The binder covers a mixed surface on an Xcc1710-like domain-containing protein from Alcaligenaceae. In one part, a target loop offers arginine, glutamine, methionine and histidine side chains and leads into a helix. In the other, strands and a second helix present hydrophobic side chains among charged ones.

Target sequence: MLLQKENNPHLNTITAYGDDYVEINREKHHQSIWFMPEGTVQPLAITSVSQITPDTLRMLAGLDNVKQDPMAFLDGAAQVLPDNAPEVVLIGTGQRQQMLHPSLSVELLRLRIGVEVMDTSAAARTYNILMSEGRRVVAALLI

Starting minibinder: GINFSNAKGFSERELRIMEYYYEKYREYFEERDDEEGLEELEEYFRFVLENGIYPNFKYHEYAFQ

Predicted structure:
């Protein structure tokens, strides 16, 4: 068995969920949140899928720290993905399964970053699977 | 709905995978009488096919449990 499948007690692990909360490491969250396997759980000031913008997805994917030089893009410079970029951004849409319009995801898809969108309970289960496999996932759960 | 046979800019494998997930989502929304979801689904794949953008289906299966 690979040791990277062992549960790390410092990793963010979803321990329960209900209609109006997600519990991470035994702490309940009743408002939308975003997080990675390592680091702190962050509040997300978005309560519905309609509030998600391309800037939201850039922030979740950690692309806000990449230098944005419009002249470099105009000169044909290749986009460079940071070494710590996530493999996938996982969106929990709340109690109802919704689809995210692909125009919002174009930048990430072209960088080969996955954008997976499902209801929040499915996203919670999926996150734990990906986290336990050592995958680079960023979860954003609407609550 | 969506006709994948006329799409350009995708491999045959990509078209089969897109068609597979289109049908999975359609069944999912139909079973729930979710007309808004069906409309979102049609728009999703219309946009993808028109713009040549492959969705990178990594974990979409988990949406269906």
């Amino acid at each position: 068995m690979l040791l990277q499948k062992e549960n790390n007690p410092h990793l963010n692990t979803i321990t329960a969920y209900g209609d109006d909360y997600v519990e991470i490491n035994r702490e309940k969250h009743h408002q939308s949140i975003w997080f990675m396997p390592e680091g702190t759980v962050q509040p997300l000031a978005i309560t519905s899928v309609s509030q998600i913008t391309p800037d939201t997805l850039r922030m979740l994917a950690g692309l806000d720290n990449v230098k944005q030089d419009p002249m470099a893009f105009l000169d044909g410079a290749a986009q460079v993905l940071p070494d710590n970029a996530p493999e996938v951004v996982l969106i929990g849409t709340g109690q109802r399964q919704q689809m995210l319009h692909p125009s919002l995801s174009v930048e990430l898809l072209r960088l080969r970053i996955g954008v997976e969108v499902m209801d929040t309970s499915a996203a919670a289960r999926t996150y734990n699977i990906l986290m336990s496999e050592g995958r680079r996932v960023v979860a954003a759960l609407l609550i | 709905g969506i006709n994948f046979s006329n799409a350009k800019g995708f491999s045959e494998r990509e078209l089969r995978i897109m068609e597979y997930y289109y049908e999975k989502y359609r069944e999912y929304f139909e079973e729930r009488d979710d007309e808004e979801g069906l409309e979102e689904l049609e728009e999703y794949f219309r946009f993808v096919l028109e713009n040549g953008i492959y969705p990178n289906f990594k974990y979409h299966e988990y949406a269906f449990q």

The binder has 65 residues, so any higher residue number below belongs to the target. All structures and binding changes are computed predictions, not laboratory measurements. Each mutant is compared with the parent sequence, meaning the best design up to that point.

## Position 34

What happens when a binder loop takes the mutation Asp34 to Glu? The mutant is predicted to bind worse. Aspartate forms a salt bridge with the target's Arg96, and the longer glutamate keeps it while also resting against the arginine. These contacts do not explain the decline. Asp34 stays.

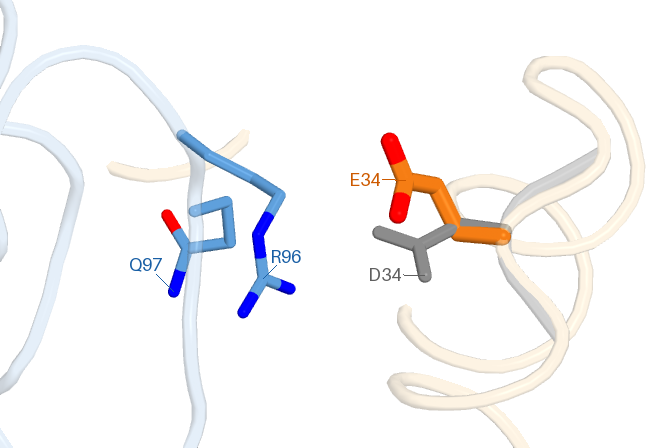
Asp34 to Glu beside target Arg96 and Gln97, with the old side chain gray, the new one orange and target residues blue. Each close-up shows one of several predicted models, with close polar atoms joined by dashes; the description keeps to bonds found in a majority of the models.

## Position 57

Does adding a hydroxyl, with Phe57 to Tyr, matter? The predicted effect is negative, and Phe57 is retained. Either ring at this loop position only grazes the target's Glu116, so the interface offers no clear reason.

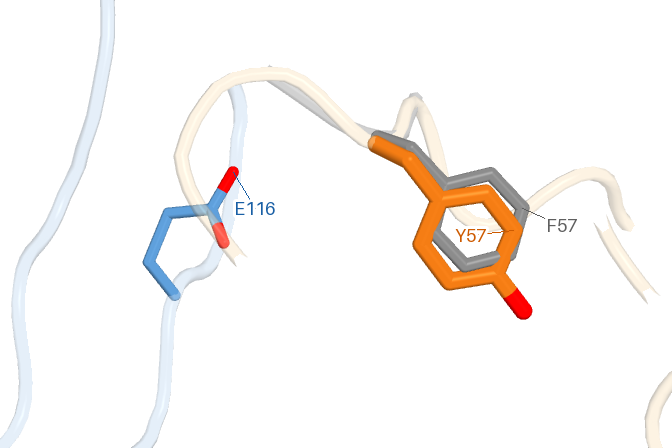
Phe57 to Tyr, shown with target Glu116.

## Position 59

How does the loop mutation Tyr59 to His fare? Computed binding goes down sharply. Tyrosine hydrogen bonds to the target's Glu87 and Arg135 and lies against Val88, Glu116 and Leu130. Histidine keeps a backbone hydrogen bond to Glu116 and some packing, but loses Glu87, Arg135 and Val88. The smaller ring probably cannot span this partly charged, partly hydrophobic site. Tyr59 remains.

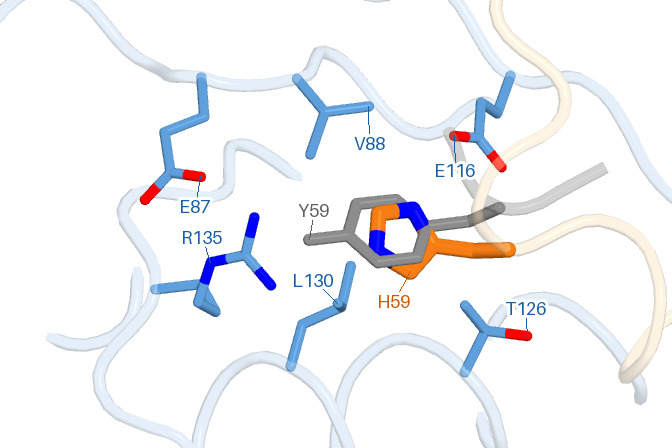
Tyr59 to His among target Glu87, Val88, Glu116, Thr126, Leu130 and Arg135.

## Position 54

What does Tyr54 to Phe do? It gives a poorer predicted binder and is dropped. This loop residue hardly reaches the target's Leu109 with or without its hydroxyl, which leaves the result unexplained.

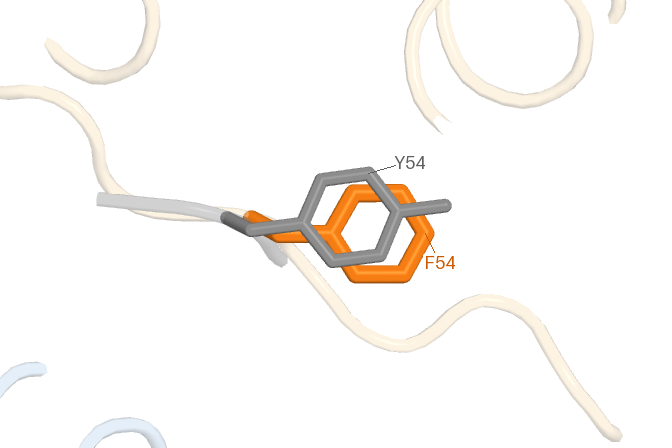
Tyr54 to Phe, with no target residue close enough to draw.

## Position 47

How does Phe47 to Trp, in the binder's second helix, compare? The mutant is predicted to bind better. Phenylalanine sits against the target's His101, Pro102 and Ser103, and tryptophan extends that coverage to Val106. The larger ring plausibly buries more of the target helix, although contacts also shift elsewhere, including new hydrogen bonds from binder Tyr25. Trp47 enters the parent sequence.

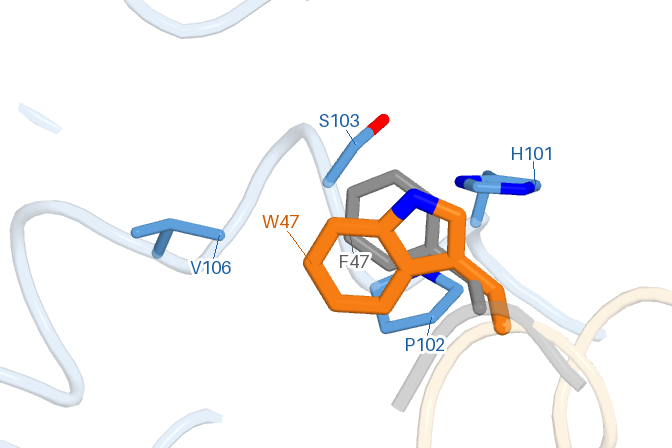
Phe47 to Trp with target His101, Pro102, Ser103 and Val106.

## Position 40

What follows from removing a charge in the same helix, with Glu40 to Gln? The mutation is predicted to be harmless, but brings no advantage and is not kept. Both side chains lie against the target's Met99, and glutamine adds a hydrogen bond to its backbone. Hydrogen bonds from binder Tyr25 and Tyr28 disappear, perhaps offsetting that gain.

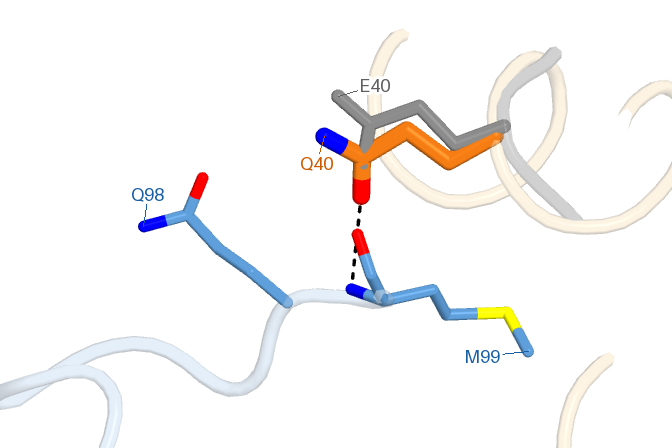
Glu40 to Gln beside target Gln98 and Met99.

## Positions 28 and 41

What if Tyr28 to Phe in the first helix accompanies Leu41 to Val in the second? Computed binding goes up, and both are carried forward. Phe28 still leans on the target's Gln97 but loses tyrosine's hydrogen bond to that residue's backbone. The smaller Val41 maintains contact with Met99. Farther away, binder Tyr62 regains Met118, and binder Gln65 forms a backbone hydrogen bond to Arg125. The binder may settle differently, but neither mutation can be credited alone.

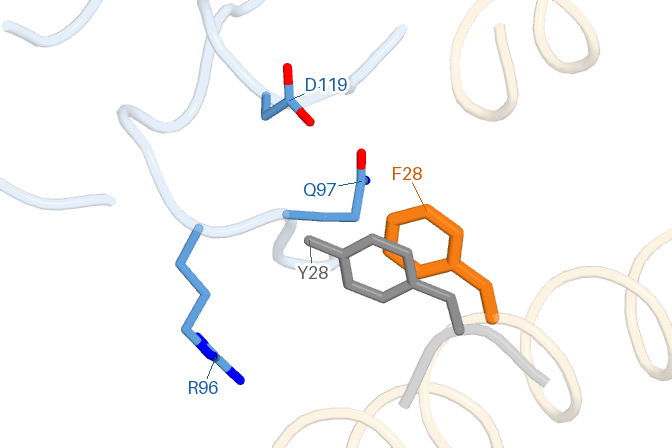
Tyr28 to Phe with target Arg96, Gln97 and Asp119.

## Positions 34 and 36

How does the binder respond to Asp34 to Ala together with Glu36 to Lys? It is predicted to bind far worse, and the pair is discarded. In the parent sequence, Asp34 forms a salt bridge with the target's Arg96, while Glu36, in the second helix, skims it. The mutant cannot be placed reliably, so its contacts are unknown. Removing acids and adding a positive charge near an arginine could turn attraction into repulsion, though each mutation's share is unclear.

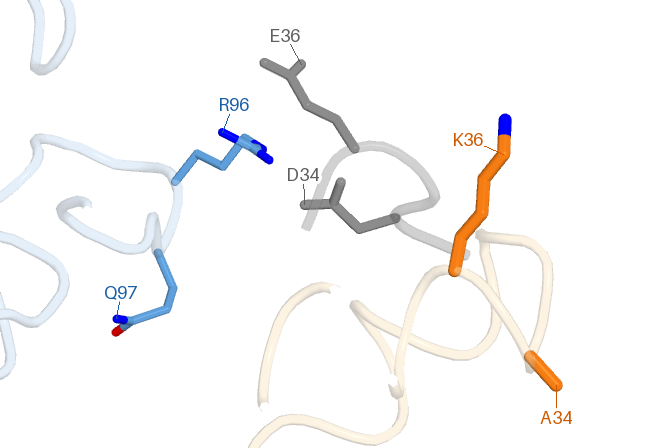
Asp34 to Ala and Glu36 to Lys, laid onto the earlier design's pose, with target Arg96 and Gln97.

## Position 43

What comes of Glu43 to Asn, in the second helix? The mutation is predicted to be harmful, so Glu43 stays. Glutamate rests against the target's His101 and hydrogen bonds to it, whereas asparagine scarcely reaches it. The mutation removes negative charge as well as length, and that charge may suit the histidine's surroundings.

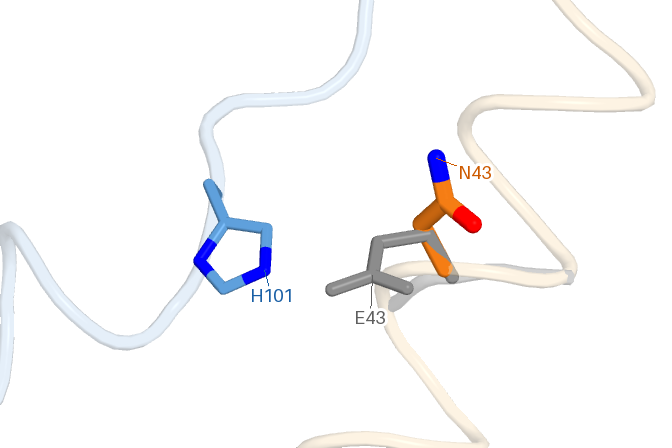
Glu43 to Asn beside target His101.

## Positions 40 and 43

How do Glu40 to Asn and Glu43 to Ser perform together? Their predicted effect is negative, and neither is adopted. Asn40 still touches the target's Met99 but loses the hydrogen bond to its backbone. Ser43 hydrogen bonds to His101 without glutamate's packing. Shorter reach or lost charge could be responsible, at either position.

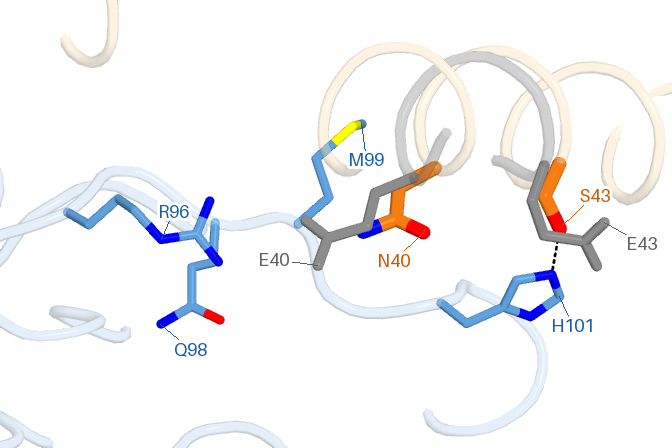
Glu40 to Asn and Glu43 to Ser with target Arg96, Gln98, Met99 and His101.

## Position 61

Does Glu61 to Asp, in the third helix, make a difference? Computed binding is about the same, and the parent sequence stands. Neither acid has a lasting contact with the target, which probably explains the tolerance.

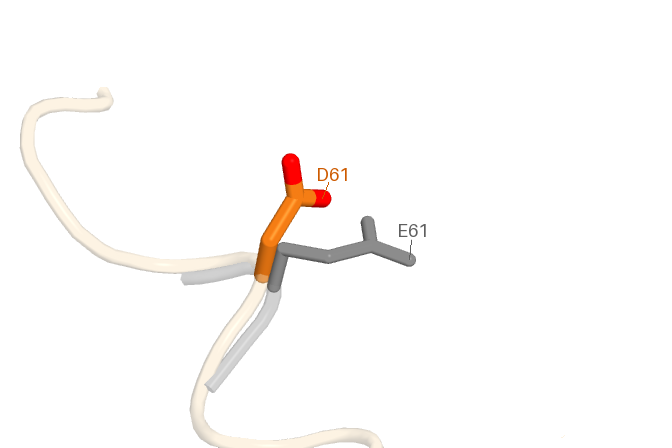
Glu61 to Asp, with no target residue near enough to show.

## Position 59 again

What is the effect of Tyr59 to Lys? This mutant is a much poorer predicted binder and is set aside. Lysine keeps the backbone hydrogen bond to the target's Glu116, touches Leu130 and finds a salt bridge with Glu133. However, it gives up the hydrogen bonds to Glu87 and Arg135 and the packing against Val88 and Glu116. A new charge pair apparently cannot replace the combined fit of tyrosine's ring and hydroxyl.

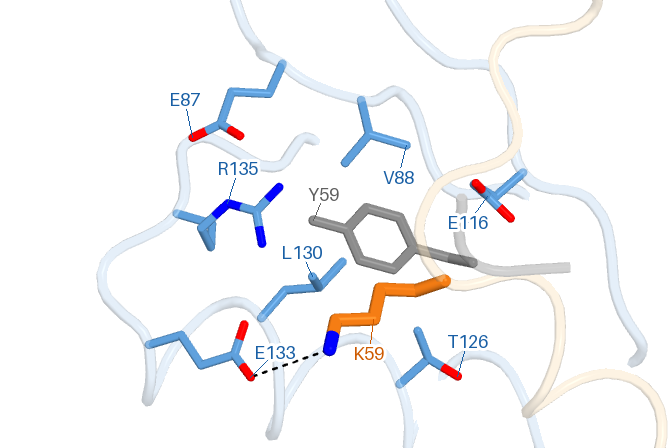
Tyr59 to Lys among target Glu87, Val88, Glu116, Thr126, Leu130, Glu133 and Arg135.

## Position 36

What does shortening an acid, with Glu36 to Asp, do? The predicted effect is neutral, and Glu36 remains. Both side chains sit at the fringe of the target's Arg96 and carry the same charge, so exact length seems unimportant here.

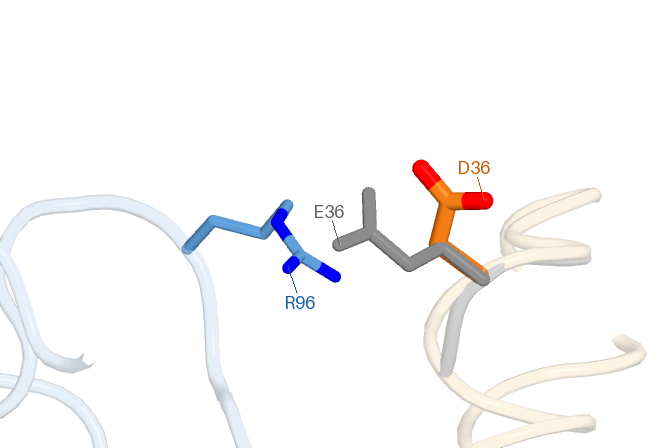
Glu36 to Asp beside target Arg96.

## Position 60

How does His60 to Ser, in the third helix, turn out? It is predicted to be helpful and joins the parent sequence. Serine gives up histidine's packing against the target's Glu116 but preserves both backbone and side-chain hydrogen bonding to it. Nearby, binder Lys58 gains a backbone hydrogen bond to Glu116 and binder Ala63 meets Met118, while Tyr59 settles against Glu87 and loses its bond to Arg135. A small polar residue may let this segment lie closer to the target strand.

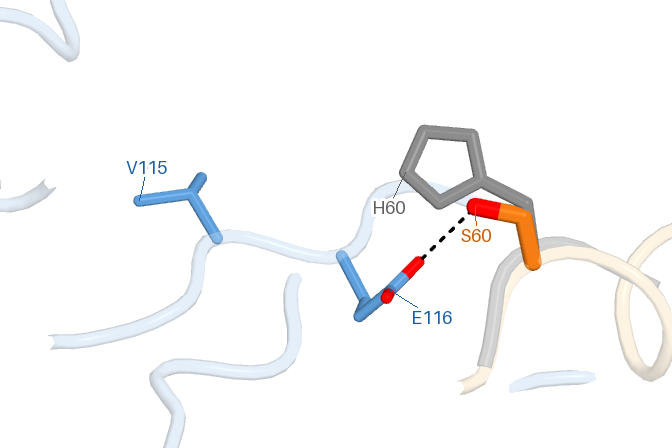
His60 to Ser with target Val115 and Glu116.

## Position 29

What about a larger ring in the first helix, Phe29 to Trp? Computed binding goes down, so Phe29 is kept. Phenylalanine touches the target's Gln97 and Met99, but tryptophan holds only Gln97. Salt bridges from binder Glu36 to Arg96 and binder Lys58 to Glu87 also vanish. The extra bulk may shift the binder on the target.

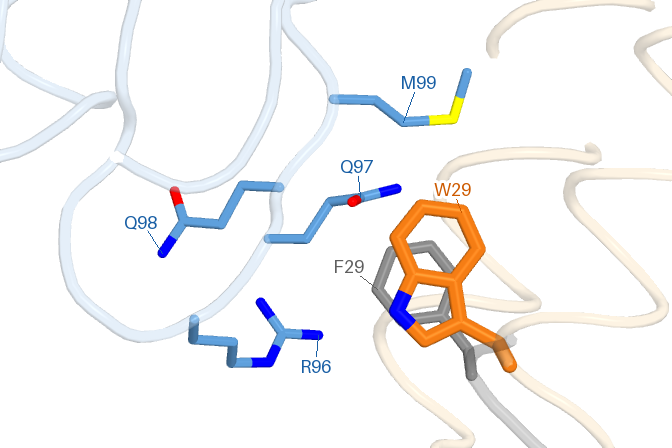
Phe29 to Trp with target Arg96, Gln97, Gln98 and Met99.

## Positions 45 and 54

What results from pairing Phe45 to Gln in the second helix with Tyr54 to Leu in the following loop? The mutant is predicted to bind worse and goes no further. Position 45 loses its faint contact with the target's Met99, and position 54 remains marginal to Leu109. Elsewhere, binder Glu43 lets go of His101. The original rings might support the binder's own shape, but their roles cannot be separated here.

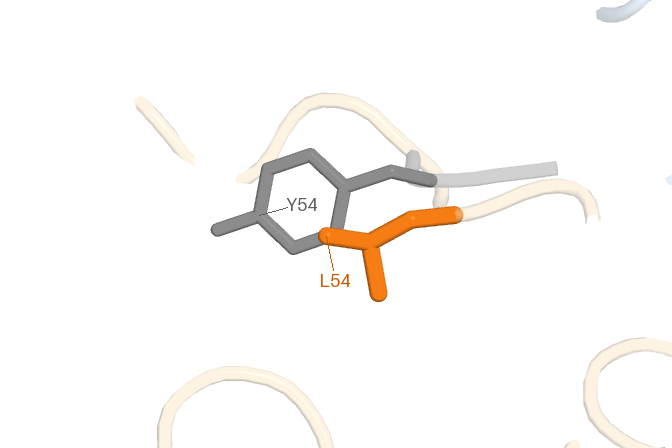
Tyr54 to Leu, with no target residue within drawing range.

## Position 44

Does Tyr44 to Phe, in the second helix, change anything? Predicted binding holds roughly level, and Tyr44 stays. Both rings cover the target's Met99 and Pro102, suggesting that this nonpolar patch has little use for the hydroxyl.

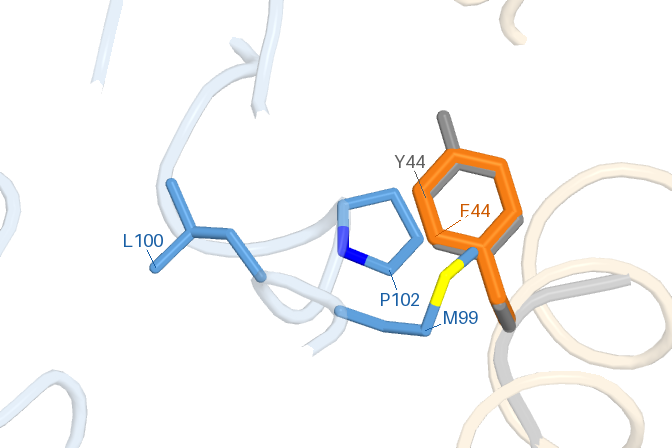
Tyr44 to Phe with target Met99, Leu100 and Pro102.

## Positions 43 and 44

What happens when Glu43 to Arg is combined with Tyr44 to Phe? The predicted effect is strongly negative, and the pair is rejected. No dependable arrangement of the complex emerges, so the fate of the contacts with target His101, Met99 and Pro102 is unknown. Because Phe44 alone is tolerated, arginine is the likely cause, perhaps through its bulk or reversed charge beside His101.

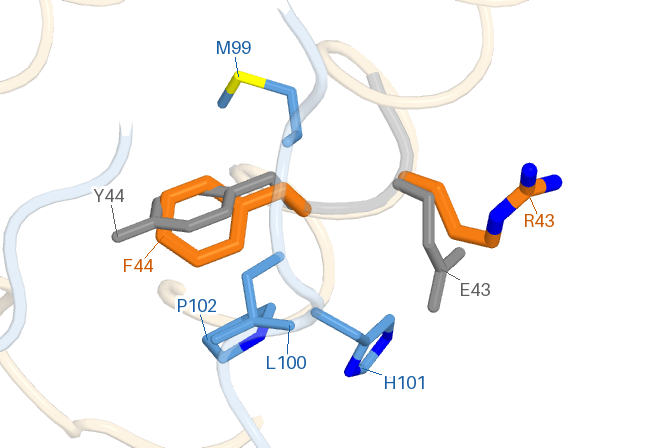
Glu43 to Arg and Tyr44 to Phe, laid onto the earlier design's pose, with target Met99, Leu100, His101 and Pro102.

## Position 43 again

How does Glu43 to Asp fare? It is predicted to be harmless, with no gain, so the parent sequence is unchanged. Aspartate loses glutamate's hydrogen bond and only brushes the target's His101, much as asparagine does. Their different outcomes suggest that negative charge matters more than direct contact, although they arise in slightly different parent sequences.

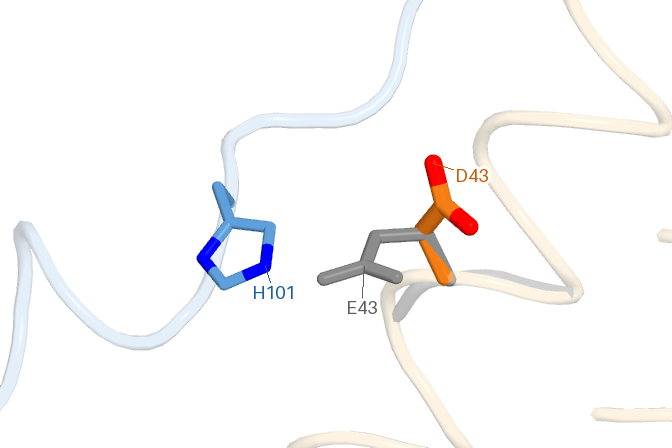
Glu43 to Asp beside target His101.

## What the predictions favor

The best design overall carries Tyr28 to Phe, Leu41 to Val, Phe47 to Trp and His60 to Ser. It is predicted to bind far better than the starting design, with a confidently modelled interface.

Final sequence: GINFSNAKGFSERELRIMEYYYEKYREFFEERDDEEGLEEVEEYFRWVLENGIYPNFKYSEYAFQ

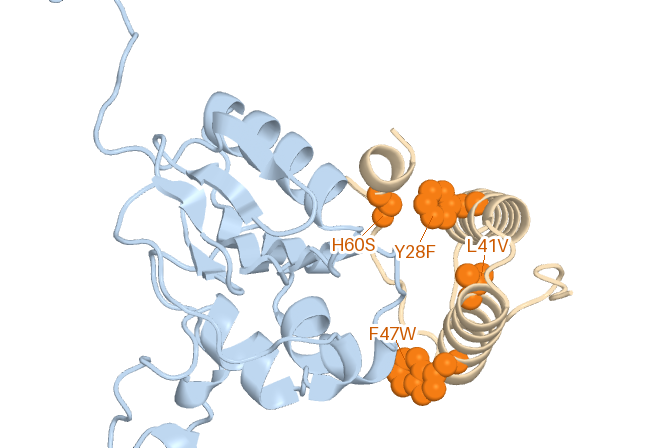
The whole final complex, with the target pale blue, the binder pale orange and side chains that differ from the start as orange spheres.

Along the target's loop and adjoining helix, the predictions favor hydrophobic packing bordered by acids. Binder Tyr25, Phe28, Phe29 and Val41 cover target Gln97 and Met99, either tyrosine or phenylalanine serves at position 44, and Trp47 stretches from His101 to Val106. Binder Asp34, Glu36 and Glu40 pair with Arg96, though glutamine is tolerated at 40, and position 43 prefers an acid of either length.

At the target's strands, the predictions favor tyrosine at binder position 59, joining polar contact with Glu87 to packing against Val88 and Leu130. Beside it, a small serine at 60 hydrogen bonds to Glu116, and Tyr62 covers Met118, Thr126 and Ile129.

The predictions argue against replacing binder Tyr59, enlarging Phe29, lengthening Asp34, or trading acids for positive charges near target Arg96 and His101. They also favor keeping binder Tyr54 and Phe57, where even conservative mutations lower computed binding despite minimal contact with the target.